# Side-chain replacements in an antibody Fv against a ClpX-type ZB domain-containing protein

The target was a ClpX-type ZB domain-containing protein from Planctomycetota.

Target sequence: MMHRSGIDDNNVQPEDILCDFCGNTAWANDVPCVEGHQGSIICGNCLSVAYCELVLAKEGEPTEEKCRMCLENREEPVWNGAIEPIASICRRCTKQSSAVLNKSKQWDWSKPTA

Starting Fv, numbered sequentially along each chain: VH: QVQLQESGPGLVAPSQSLSITCTVSGFSLKSYSDNWVRQPPGKGLEWLGMIDYDGDTSYNSALKSRLSISKDNSKSQVFLKMNSLHTDDTARYYCAREYNRRLAYWGQGTTVTVSS VL: DIVLTQSPASLSASVGETVTITCRASGNAYLLVAWYQQKQGKSPQLLVYYAFFLGDGVPSRFSGSGSGTQYSLKINSLQPDDFGSYYCQHGSKSTLTFGGGTKLEIK

Here is the predicted structure of the unmutated complex.
Amino acid sequence: MMHRSGIDDNNVQPEDILCDFCGNTAWANDVPCVEGHQGSIICGNCLSVAYCELVLAKEGEPTEEKCRMCLENREEPVWNGAIEPIASICRRCTKQSSAVLNKSKQWDWSKPTA
Amino acid sequence: QVQLQESGPGLVAPSQSLSITCTVSGFSLKSYSDNWVRQPPGKGLEWLGMIDYDGDTSYNSALKSRLSISKDNSKSQVFLKMNSLHTDDTARYYCAREYNRRLAYWGQGTTVTVSS
Amino acid sequence: DIVLTQSPASLSASVGETVTITCRASGNAYLLVAWYQQKQGKSPQLLVYYAFFLGDGVPSRFSGSGSGTQYSLKINSLQPDDFGSYYCQHGSKSTLTFGGGTKLEIK
């Protein structure tokens, strides 16, 4: 789980929780997001980009890193986030997270279309 | 921090060949490509081609028959060669490094004039 | 190959105004659109990539948006340093292409 710099880890507020892939505030601004393993977060904008690259365009980057959302390495292309430390998301987690957000009644987020 | 610098001939005669070297400094990890882009005076940007980390090349289809891109990893250099020059090839030539679908690092460019 | 049509080709605006530049792709660009600023006599500089992410050090008054075939760059509260040329760009793994450019001039 990614927090803003300089906060007290024992007093984390919703506005201190960030998207692991872009570093923007996720929870407090009612931004679409999905939680993965160990408190990992991908926001709707990052998920849209990852879906476009991995699922629709069928591209992506090679990596030796584990997927941030499932903590597995599938030896397949991933999408890498915009900030350090670099977070990678695999195609399977991209599809699964997109299905979760697409069905969510909390946000009006939709999967990108071809 | 990645830095790029182009070095080219300045003035070249028509029908001759152009060779430009891009020297890259700074640390770079995986998943980049090095790109050549030109800009004729007063005109827009035109992508010429690229060479990726693995050495695979791709070219602008309209210019492909005249272009060759190669690199020397031991010297951190990327090379552009263009054959059969025309006066319309007069332009500023840039090298630029792509990372995560963006040309994040650009050289200053070098001007090449094709004239008798 | 994707063809990018930028509009307008030129635009006059005053400091403090908000402007929008558009980029139309001949086919679905899948958010793989970047925007560059080029000041006269200088190299292009990255502003936006993946349609909405800002490049390093780019002020938040710049923003990108779009989907499918339609993309836009918005500049809020124009500053004197914002005048110059703007280019959109699309790229796949094998090709890159630029829009024709938009000259933004002081009114």

All structures and outcomes described here were computed predictions, and none was confirmed by experiment.

Mutant 1. VH N100R ranked far better than the starting design. In CDR-H3, the asparagine had only grazed target E61, N80 and G81, whereas the arginine formed a hydrogen bond to the backbone of G81. Its longer side chain probably brought a donor within reach of this loop. The replacement was carried forward.

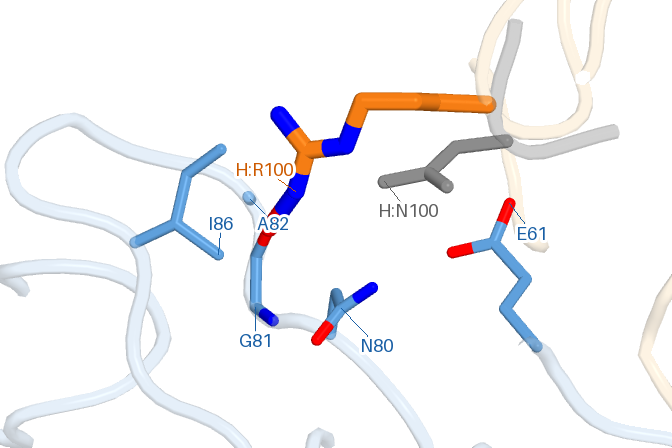
VH N100R near target E61, N80, G81, A82 and I86, with the old side chain in gray, the new one in orange and target residues in blue. In every panel, a dashed line is a polar contact in that particular model; the discussion ignores those that don't recur across predictions.

Mutant 2. VH K30T ranked worse than the best design so far and was dropped. Neither lysine nor threonine at this CDR-H1 position made a stable contact with the target, so the contacts did not explain the decline.

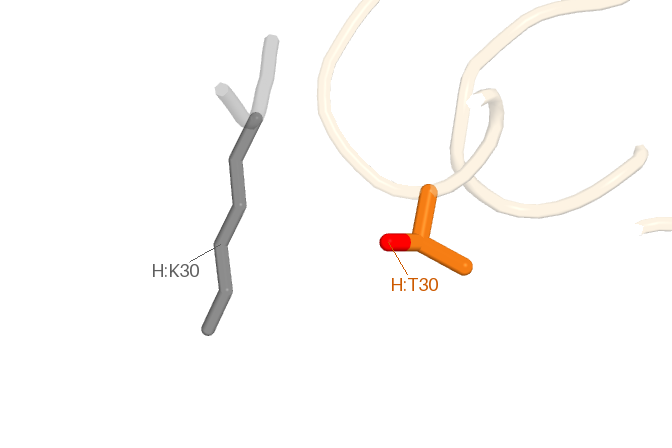
VH K30T, with the old binder overlaid on the new pose and no target residue near enough to draw.

Mutant 3. With VL L31F, the design ranked worse, and leucine was retained. Both side chains lay against target S48, V49 and C52 from CDR-L1. However, VL N28 lost its hydrogen bond to the backbone of target T113, and VL F53 lost contact with target V49. The bulkier ring may have shifted its neighbors while reaching no new surface itself.

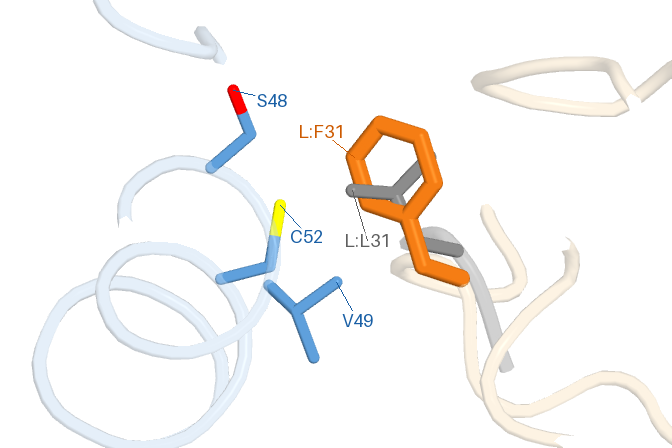
VL L31F beside target S48, V49 and C52.

Mutant 4. VL F52Y ranked worse and was not kept. In CDR-L2, phenylalanine had rested against target N45 and V49, but tyrosine held only V49. The added hydroxyl gained no hydrogen bond and may have disturbed the fit of the ring against this helix.

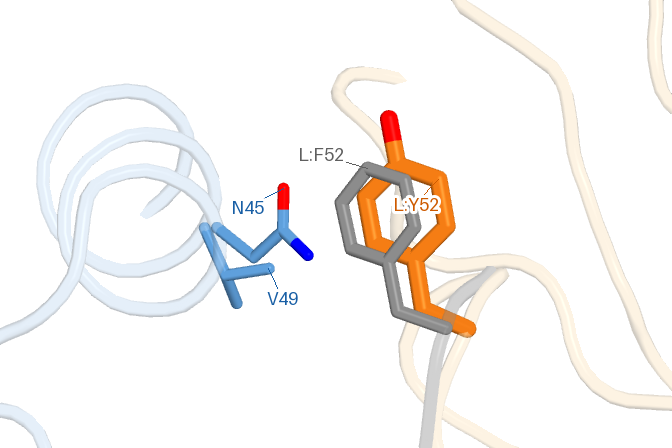
VL F52Y beside target N45 and V49.

Mutant 5. Making VH R101Y gave a design that ranked worse, so arginine stayed. Its salt bridges from CDR-H3 to target E53 and E59 were reduced to a hydrogen bond with E59, and neighboring VH R100 lost its bond to the backbone of target G81. A neutral side chain appeared to be a poor substitute for a positive charge beside these glutamates.

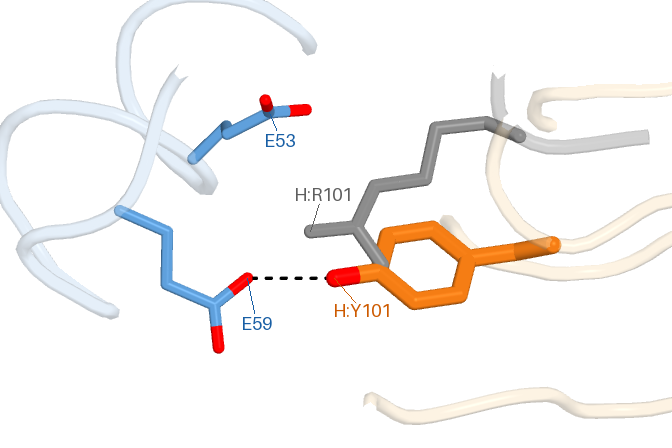
VH R101Y near target E53 and E59.

Mutant 6. VH R100F also ranked worse and was discarded. The ring settled against target I86 but could not supply arginine's hydrogen bond to the G81 backbone. Elsewhere, VL Y50 lost its hydrogen bond to target E53, VL Y30 exchanged target A114 for A57, and VL F53 exchanged target W79 for N45. The new nonpolar contact apparently did not compensate for the lost bonds and rearranged packing.

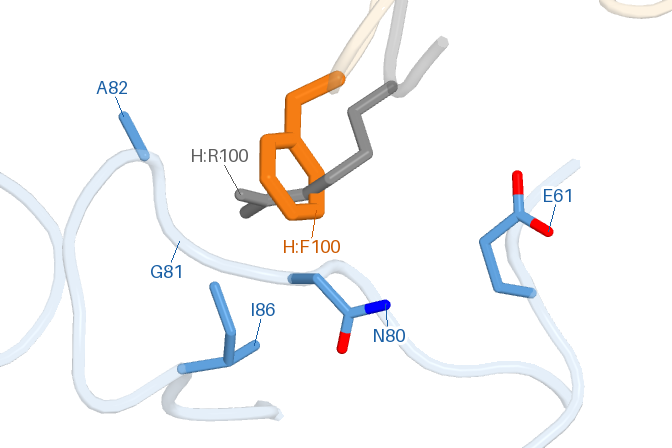
VH R100F near target E61, N80, G81, A82 and I86.

Mutant 7. The VL F53M mutant ranked worse and was set aside. This CDR-L2 phenylalanine had covered a largely nonpolar patch formed by target C46, V49, W79 and A82, of which methionine retained only C46 and W79. Although VL Y50 gained packing against target E53, the flexible chain seemed to fill the patch less well than a flat ring.

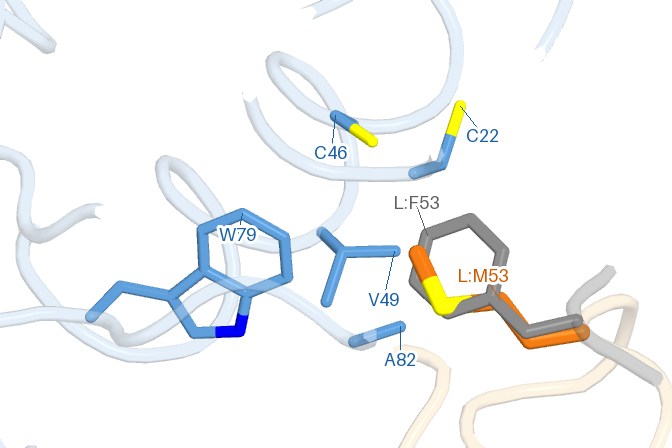
VL F53M among target C22, C46, V49, W79 and A82.

Mutant 8. VL Y30L ranked better and became the best design so far. Leucine preserved this CDR-L1 position's contacts with target C52 and L56 and touched A57 in place of A114, which VL N28 now contacted instead. A compact aliphatic side chain may have suited the nonpolar helix face better than the large tyrosine ring.

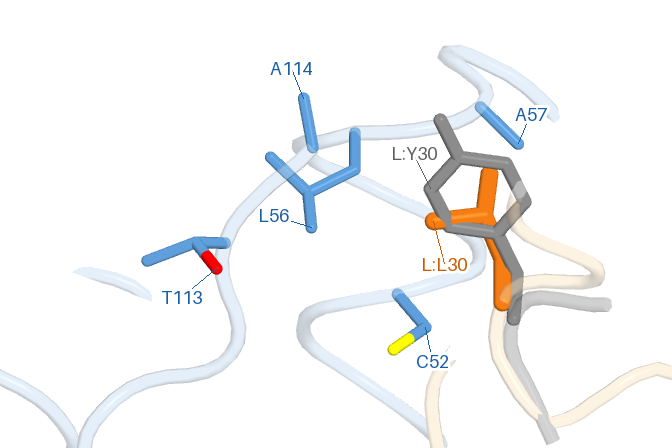
VL Y30L near target C52, L56, A57, T113 and A114.

Mutant 9. Adding VL L32R produced a design that ranked better, and it was carried forward. Leucine at this CDR-L1 position had scarcely reached target E53 and E59, while arginine formed salt bridges with both, joining VH R101 at the acidic site. VL F53 also gained contact with target C22. The added charge pairing probably outweighed the loss of the VL Y50 hydrogen bond to target E53 and of the VL L30 contact with target A57.

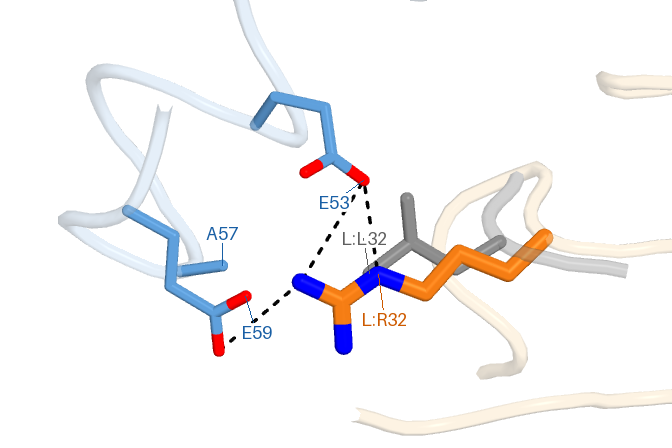
VL L32R near target E53, A57 and E59.

Mutant 10. VL F53V ranked worse than the best design so far and was dropped. Phenylalanine had spanned target C22, C46, V49, W79 and A82, whereas valine merely brushed A82. It was presumably too short to reach the rest of the patch.

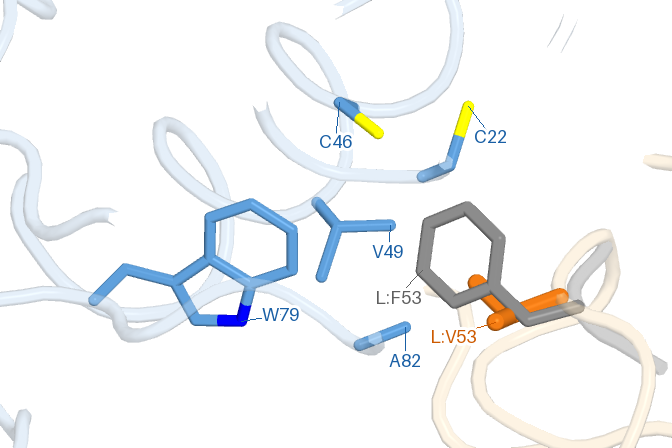
VL F53V near target C22, C46, V49, W79 and A82.

Mutant 11. VL F53W likewise ranked worse, leaving phenylalanine in place. Tryptophan maintained the contacts with target C22, C46, V49 and W79, and exchanged A82 for N45. Such similar contacts did not clearly account for the result. Together with the methionine and valine mutants, it suggested a preference for the particular size and shape of phenylalanine.

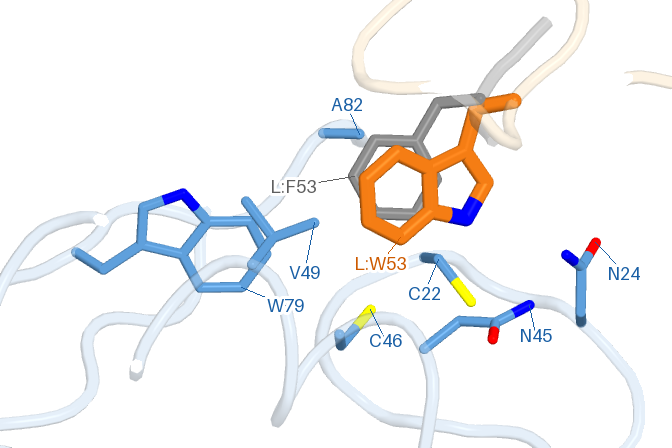
VL F53W among target C22, N24, N45, C46, V49, W79 and A82.

Mutant 12. With VL L31V, the ranking was about the same, and the replacement was not adopted. Valine gave up leucine's contact with target S48 but still lay against V49 and C52. This position therefore seemed to tolerate a smaller aliphatic side chain more readily than the larger phenylalanine.

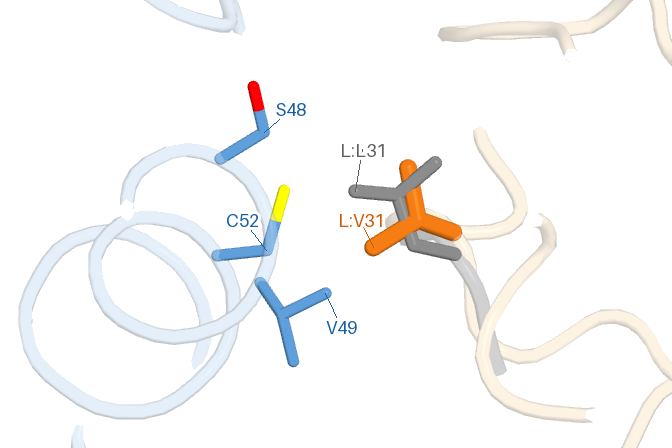
VL L31V beside target S48, V49 and C52.

Mutant 13. VL Y49P ranked far worse and was discarded. This framework tyrosine had formed a hydrogen bond to the backbone of target A82, whereas proline made no lasting target contact. VL Y50 also lost its packing against target E53. A new hydrogen bond from VH Y99 to target E84 and a new contact between VL F53 and target N45 did not make up the difference. Besides removing the hydroxyl, proline may have distorted the backbone leading into CDR-L2.

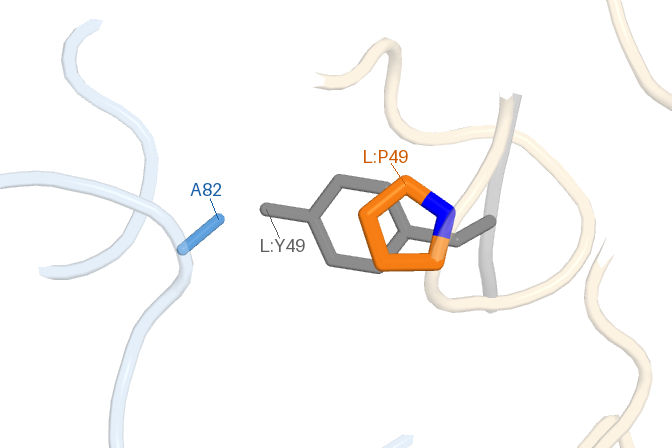
VL Y49P near target A82.

Mutant 14. VL G91A left the ranking essentially unchanged, and glycine was retained. Neither residue engaged the target consistently from this CDR-L3 position, which was in keeping with an added methyl group having little effect.

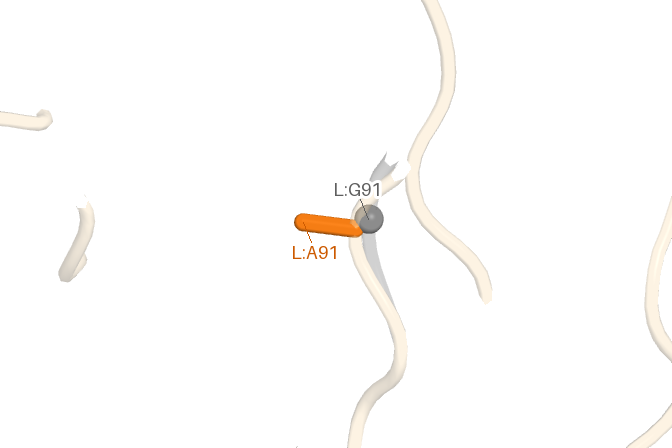
VL G91A, with no target residue near enough to draw.

Mutant 15. The VL Y50F mutant ranked about level with the best design so far and was not adopted. Both rings rested against target V49 and E53 from CDR-L2. The tyrosine's hydrogen bond to E53 had already disappeared with VL L32R, which probably explained why its hydroxyl was dispensable in this background.

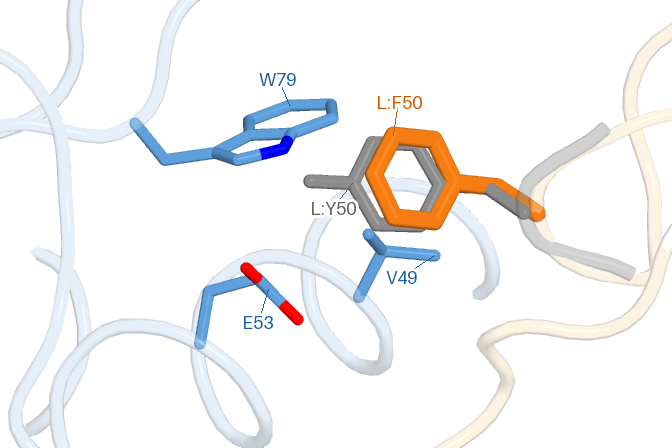
VL Y50F near target V49, E53 and W79.

The best design overall was mutant 9, carrying VH N100R + VL Y30L + VL L32R. It ranked far better than the starting Fv, and its interface was predicted with confidence.

Final Fv: VH: QVQLQESGPGLVAPSQSLSITCTVSGFSLKSYSDNWVRQPPGKGLEWLGMIDYDGDTSYNSALKSRLSISKDNSKSQVFLKMNSLHTDDTARYYCAREYRRRLAYWGQGTTVTVSS VL: DIVLTQSPASLSASVGETVTITCRASGNALLRVAWYQQKQGKSPQLLVYYAFFLGDGVPSRFSGSGSGTQYSLKINSLQPDDFGSYYCQHGSKSTLTFGGGTKLEIK

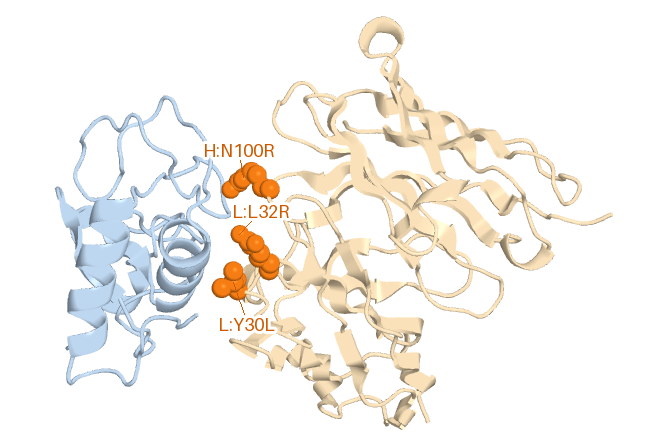
The final complex, with the target in pale blue, the Fv in pale orange and side chains that differ from the start as orange spheres.

The predictions favored positive charge opposite target E53 and E59, supplied by VH R101 and VL R32. They also favored hydrogen-bond donors able to reach the target's loop backbone: VH R100 at N80 and G81, and VL Y49 at A82. VL N28 made a similar bond to target T113, although it was never varied.

On the target helix running from N45 to A57, the predictions favored moderate-sized nonpolar side chains: leucine at VL 30 against C52 and L56, leucine or valine at VL 31 against V49 and C52, and phenylalanine at VL 52 against N45 and V49. Either tyrosine or phenylalanine served at VL 50 in the final background. At VL 53, phenylalanine was the best residue tried for the patch formed by target C22, C46, V49, W79 and A82.

The replacements predicted to be unfavorable were aromatic rings in place of the arginines at VH 100 and 101, a bulky ring at VL 31, an added hydroxyl at VL 52, smaller, larger or more flexible side chains at VL 53, and proline at VL 49. Lysine was also preferred to threonine at VH 30, despite making no stable contact with the target.